# Side-chain changes in a nanobody against a Microscilla protein

The target was a putative transcriptional regulator from Microscilla.

Target sequence: MNTVEQIIEKIKQIRKERKIKQEALAKAIGVTTGQYSHYETLKTEISLSNFLKILAYFEMSVKDFFMLDSATISKENLDEVIQRLESLRDGNE

Starting nanobody, numbered sequentially along the chain: QVQLVESGGGSVQAGGSLRLSCAASGSLSSMFRVGWYRQAPGKQRELVAAIYSDGTKFYADFVKGRFTISRDNAKNTVYLQMNSLKPEDTAVYYCKAMRLYDLEDLGWIHYWGQGTQVTVSS

In silico complex, binder last:
Amino acid sequence: MNTVEQIIEKIKQIRKERKIKQEALAKAIGVTTGQYSHYETLKTEISLSNFLKILAYFEMSVKDFFMLDSATISKENLDEVIQRLESLRDGNE
Amino acid sequence: QVQLVESGGGSVQAGGSLRLSCAASGSLSSMFRVGWYRQAPGKQRELVAAIYSDGTKFYADFVKGRFTISRDNAKNTVYLQMNSLKPEDTAVYYCKAMRLYDLEDLGWIHYWGQGTQVTVSS
């Protein structure tokens, strides 16, 4: 399971645990419900920007998100996540 | 450090309008999301509207088209235009900014204003 698949599965878990409908999450990040459904079914790959909007809606940090299942994220994985976030801040998407 | 100062609150009759301003002492252009929360007495604080760095806007369901959020990066200010105000909109309104990336815990850096009172009379 690749990184995007793992992220999507965890988003689905959190959404279902909090009893949030796809429509509500789609609205919160500014996409249609159909587009959001495509993210959850992996028909369309979610952008890092939309992933971060979901985390902001959940009021969760990146660190909290990756540690929900008691797994400890390695320093190397943290560095990779930081690098991708810095690319987004620099306007690279 | 960024400090946020809300203004534009006050008392208004039902059906009236107010424009809230959130002026920042630091750069708002580096913020991932800036938004407005409100808290009525005895209630939990709730998100009203937000604007993301890419210009995407969010409005809570109760807004129902009555409020508009906007950003003026040159003035380093975010606005909430509130029209068709109802007594139920009476609350303290807070500006919140979220900056992406905290080197210490890979989280959001949060900045809150002190709040501005909005009172809507019937």

Computation, not experiment, underlies every structure and every effect on binding described here.

## F to T at position 32

The binder's F32, in CDR1, rested against target residues L52 and K53. With the starting design as the running best, changing it to T lowered predicted affinity. The variant could not be placed reliably on the target, perhaps because threonine was too short to replace the ring's packing.

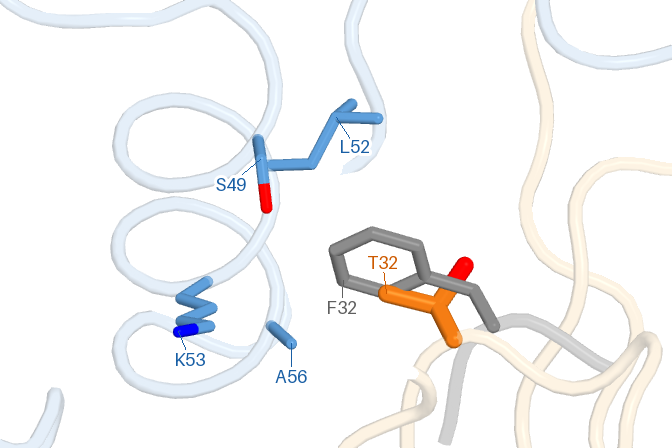
F to T at position 32, with the old side chain gray, the new one orange and target residues S49, L52, K53 and A56 blue. In every panel, a dashed line is a polar contact in that particular model; the discussion ignores those that don't recur across predictions.

## R to L at position 33

R33 in CDR1 only grazed the target's A56, Y57 and E59. The change to L rendered the binder less potent in the predictions. No dependable binding arrangement emerged, and arginine's faint contacts did not explain the loss.

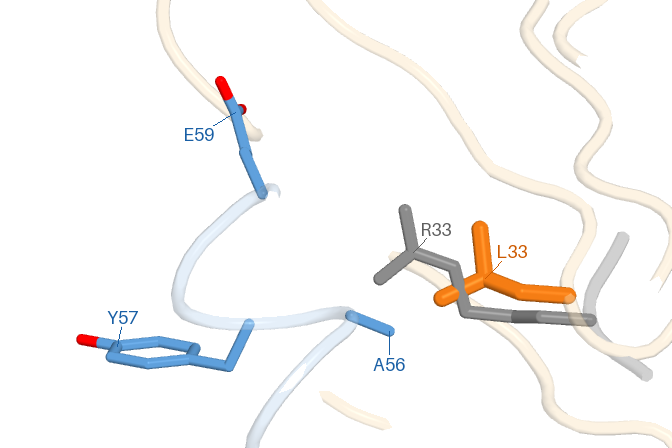
R to L at position 33, with target residues A56, Y57 and E59.

## F to Q at position 58

F58 in CDR2 lay against the target's A28. In the modelled complex, the Q variant bound less favorably than the running best. Its placement was uncertain, but a polar amide was probably a poor partner for alanine's methyl group.

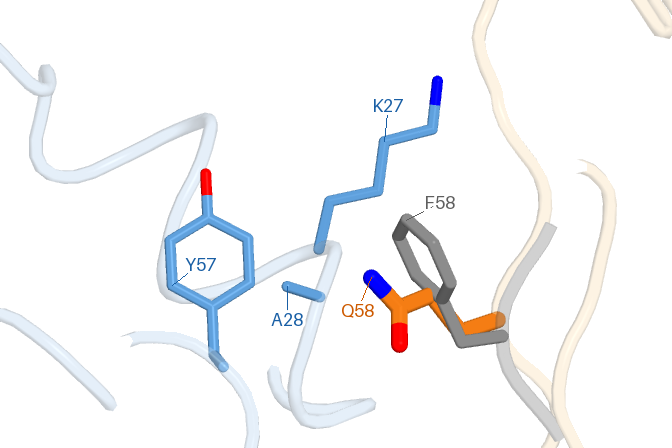
F to Q at position 58, with target residues K27, A28 and Y57.

## D to W at position 54

D54 in CDR2 formed a salt bridge with the target's K53. Compared with the running best, the binder carrying W showed a loss of predicted affinity. The model gave it no clear position on the target. Removing the negative charge that paired with the lysine was the likely cause, although the added bulk may have contributed.

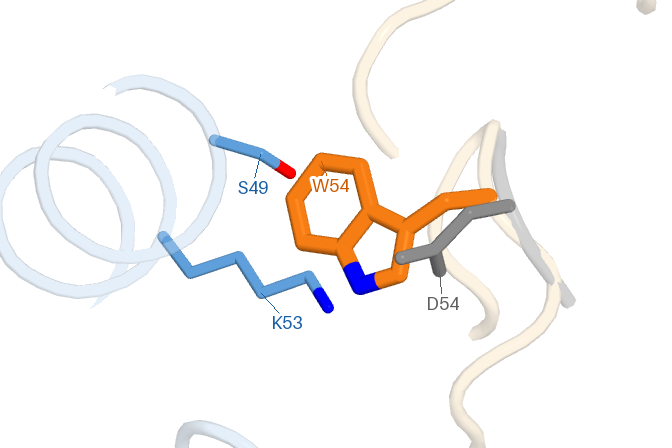
D to W at position 54, overlaid on the earlier design's pose, with target residues S49 and K53.

## D to W at position 105

D105 in CDR3 made marginal contact with the target's K63. Changing it to W kept predicted affinity near the baseline, and the change was not retained. The indole packed against that lysine, but the extra contact may only have offset the loss of an attracting charge.

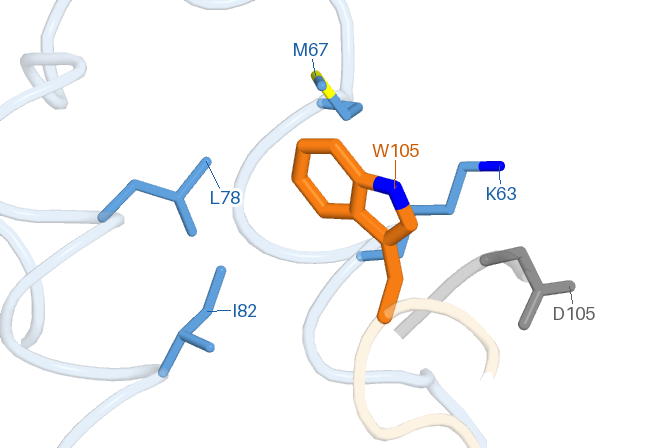
D to W at position 105, with target residues K63, M67, L78 and I82.

## Y to R at position 101

Y101 in CDR3 leaned on the target's R89. The change to R left predicted potency about the same and was set aside. The new arginine only brushed R89, suggesting that the tyrosine's packing had brought little net benefit.

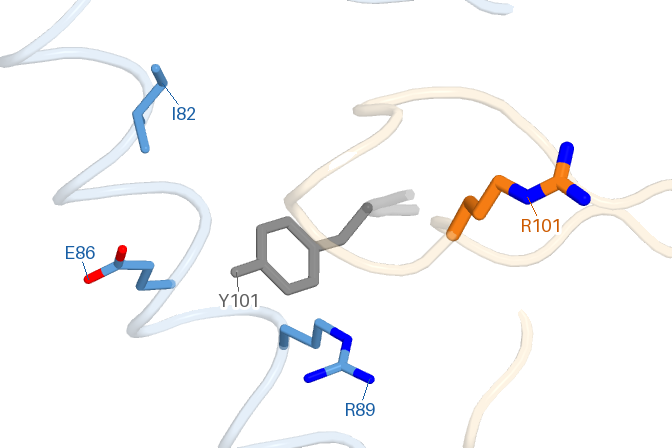
Y to R at position 101, with target residues I82, E86 and R89.

## L to K at position 106

L106 in CDR3 shared a backbone hydrogen bond with the target's V62 and packed against its K63 and I82. In the modelled complex, the K variant bound about as favorably as the running best and did not replace it.

K106 had no lasting target contact. However, the binder's L103 now packed against target V62 and formed a backbone hydrogen bond with target K63, while the backbone of binder E104 bonded to target S61. The loop apparently compensated by engaging through neighboring residues.

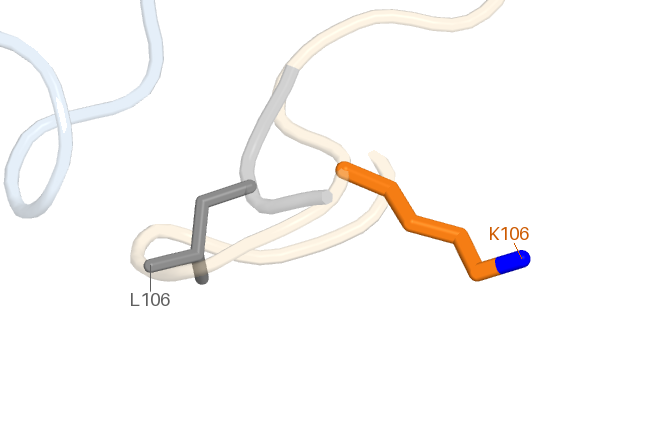
L to K at position 106, with the old binder overlaid on the new pose and no target residue near enough to draw.

## Y to W at position 59

Y59 in CDR2 lightly touched the target's K27. The binder carrying W showed essentially no change in predicted affinity, so Y stayed. The larger ring made equally slight contact, suggesting a peripheral position.

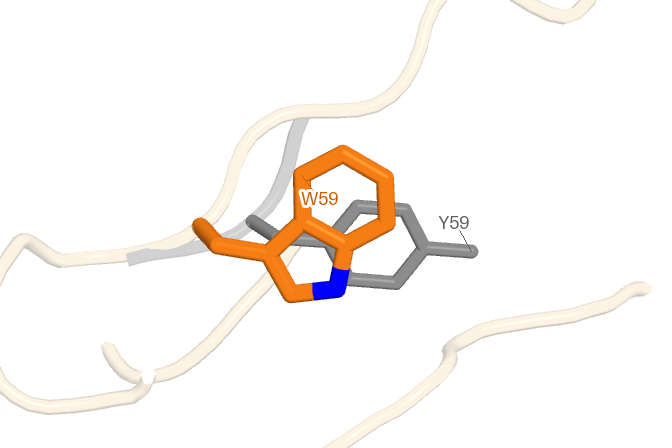
Y to W at position 59, with no target residue near enough to draw.

## Y to K at position 52

Y52 in CDR2 packed against the target's K53. Relative to the running best, still the starting design, the change to K lowered predicted affinity. No reliable complex was obtained. Replacing an aromatic surface with a positive charge beside a lysine plausibly traded packing for repulsion.

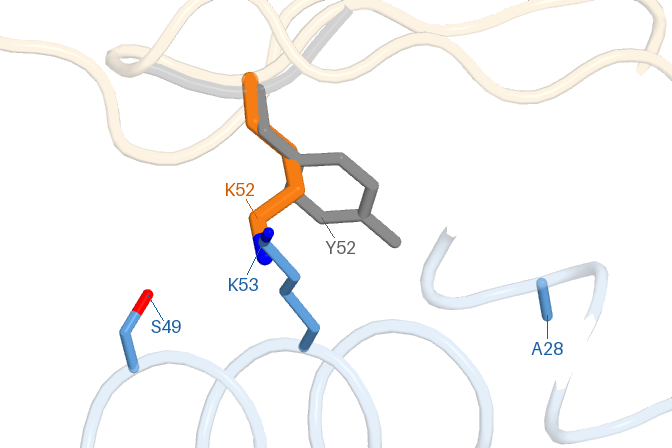
Y to K at position 52, overlaid on the earlier design's pose, with target residues A28, S49 and K53.

## Y to S at position 101

The binder's Y101, whose ring lay against target R89, was next changed to S. This rendered the binder more potent in the predictions, and the variant became the running best.

S101 hydrogen-bonded to R89 through its backbone. The binder's D105 gained packing and a backbone hydrogen bond with target K63, and its L106 reached target E86, although framework Y37 lost a hydrogen bond to target E59. Since the long arginine had brought no gain here, a small side chain may have let CDR3 settle more closely.

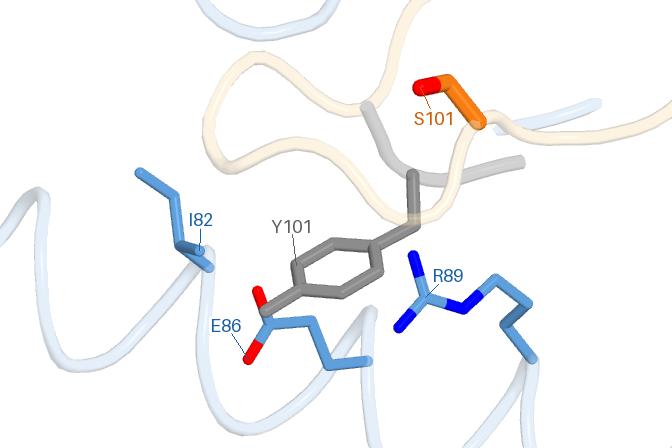
Y to S at position 101, with target residues I82, E86 and R89.

## D to N at position 102

D102 in CDR3 skimmed the target's R89. In the modelled complex, the N variant bound about as favorably as the running best and was not kept. N102 also skimmed R89, so the charge seemed unimportant. The binder lost L100's packing against target R89 and D105's backbone bond with target K63, without evident cost.

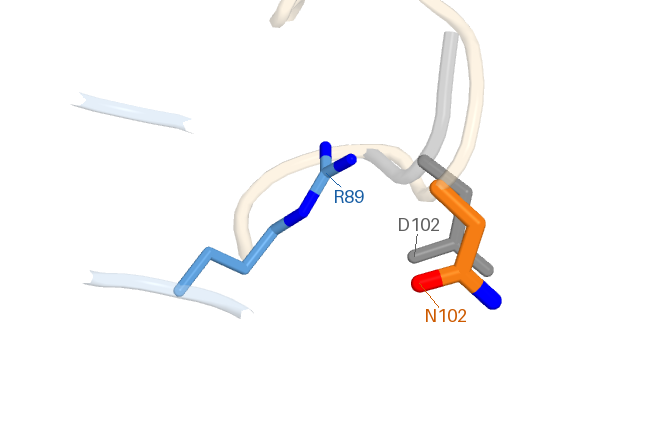
D to N at position 102, with target residue R89.

## H to I at position 110

H110 in CDR3 had no persistent contact with the target. Compared with the running best, the binder carrying I showed a gain in predicted affinity, and the change was carried forward alongside S101. I110 just reached the target's E59, a contact too slight to explain the gain.

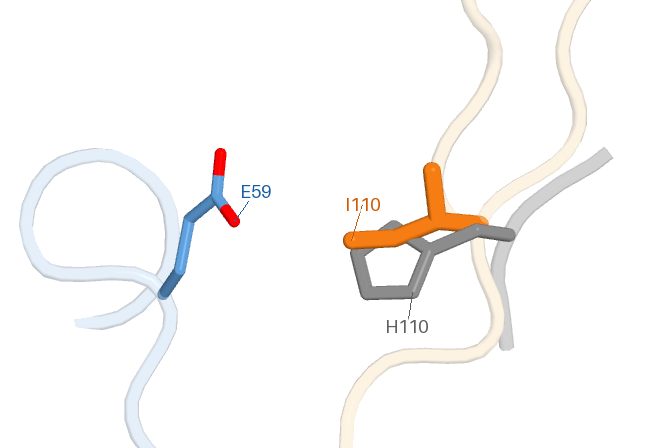
H to I at position 110, with target residue E59.

## F to T at position 32, with S101 and I110

In the running best, F32 now packed against the target's L52, K53 and A56. From this baseline, the change to T lowered predicted affinity and was discarded. T32 retained only a glancing contact with A56, supporting the inference that this patch needed a larger nonpolar surface in both backgrounds.

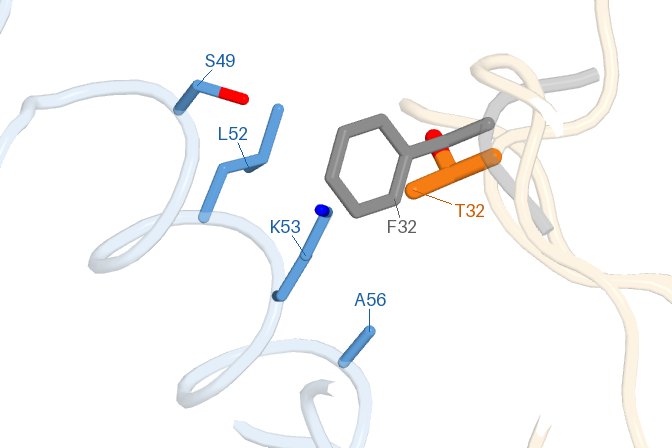
F to T at position 32, with target residues S49, L52, K53 and A56.

## F to I at position 58

The binder's F58 now rested on both K27 and A28 of the target. The change to I rendered the binder more potent in the predictions, giving a new running best.

I58 kept only the packing against A28, while the binder's I110 settled against target E59. Given the earlier loss with glutamine, position 58 appeared to need a hydrophobic side chain, though not necessarily a ring.

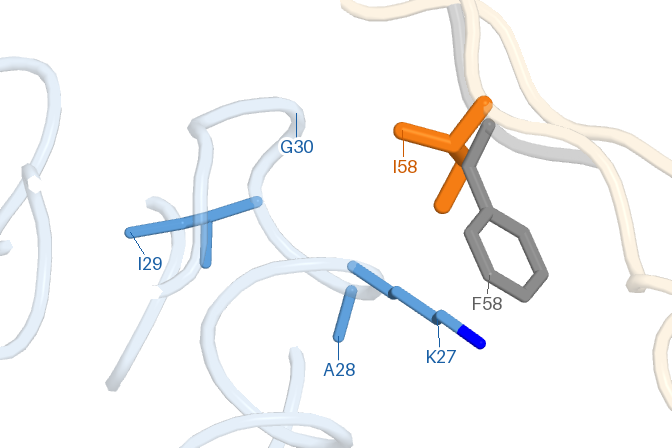
F to I at position 58, with target residues K27, A28, I29 and G30.

## Y to R at position 52

The binder's Y52 packed against target K53 and by now also hydrogen-bonded to the backbone of target A28. In the modelled complex, the R variant bound far less favorably than the running best. It could not be positioned with confidence. As with lysine, the likely reasons were loss of the tyrosine's contacts and a positive charge near the target's K53.

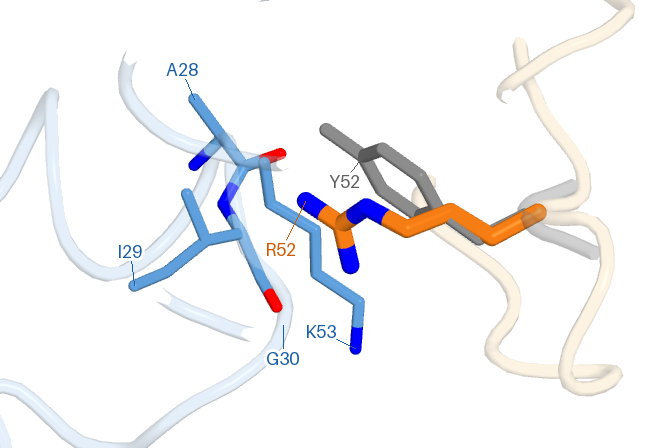
Y to R at position 52, overlaid on the earlier design's pose, with target residues A28, I29, G30 and K53.

## L to A at position 100

L100 in CDR3 packed against the target's L52 and R89. Compared with the running best, the binder carrying A showed a loss of predicted affinity, so L stayed.

A100 still met R89 but no longer reached L52. Elsewhere, binder L106 gained packing against target I82, and binder W108 lost packing against target M60. Alanine was probably too short to span both of leucine's partners.

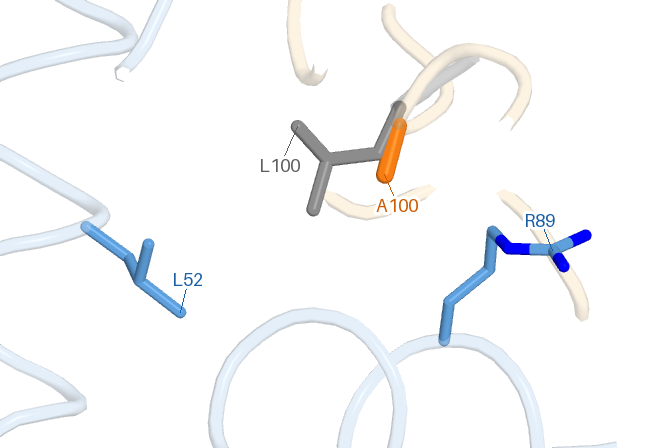
L to A at position 100, with target residues L52 and R89.

## The resulting design

The best design overall combined Y to S at position 101, H to I at position 110 and F to I at position 58. It was predicted to bind far more favorably than the starting nanobody, and its interface was modelled with confidence.

Final sequence: QVQLVESGGGSVQAGGSLRLSCAASGSLSSMFRVGWYRQAPGKQRELVAAIYSDGTKIYADFVKGRFTISRDNAKNTVYLQMNSLKPEDTAVYYCKAMRLSDLEDLGWIIYWGQGTQVTVSS

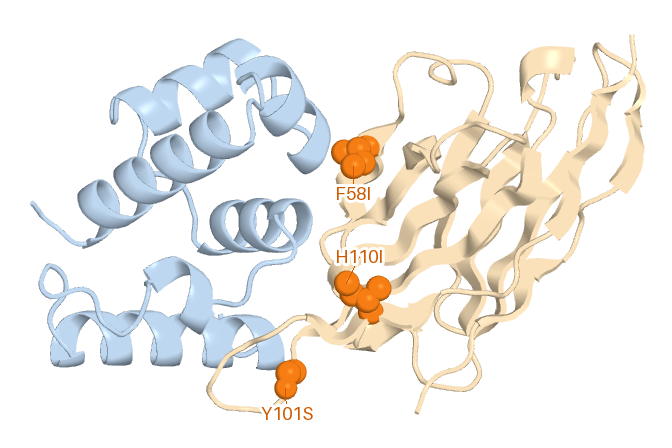
The whole final complex, with the target pale blue, the binder pale orange and the side chains that differ from the start as orange spheres.

## What this target wants from a binder

The predictions favored surrounding the target's L52, K53 and A56 with substantial nonpolar surfaces and a complementary charge. The binder supplied aromatic F32 and Y52, hydrophobic L100 and acidic D54, and every replacement tried at these positions weakened predicted binding. The predictions also favored an aliphatic side chain at binder position 58 against target A28, a small residue at 101 beside target R89, and isoleucine at 110 near target E59.

Other modelled contacts were never tested by substitution. The binder's W108 packed against target L55, A56, E59 and M60, its M98 met target A56, and its T56 hydrogen-bonded to target K53. Binder D61 and K96 formed salt bridges with target K27 and E59, respectively. Binder positions 105 and 106, which bonded through their backbones to the target's V62–K63 segment, each tolerated the one change tried.

The predictions argued against a positive charge at binder position 52, glutamine at 58, smaller side chains at 32 or 100, tryptophan in place of D54, and leucine in place of R33, even though that arginine made little direct contact.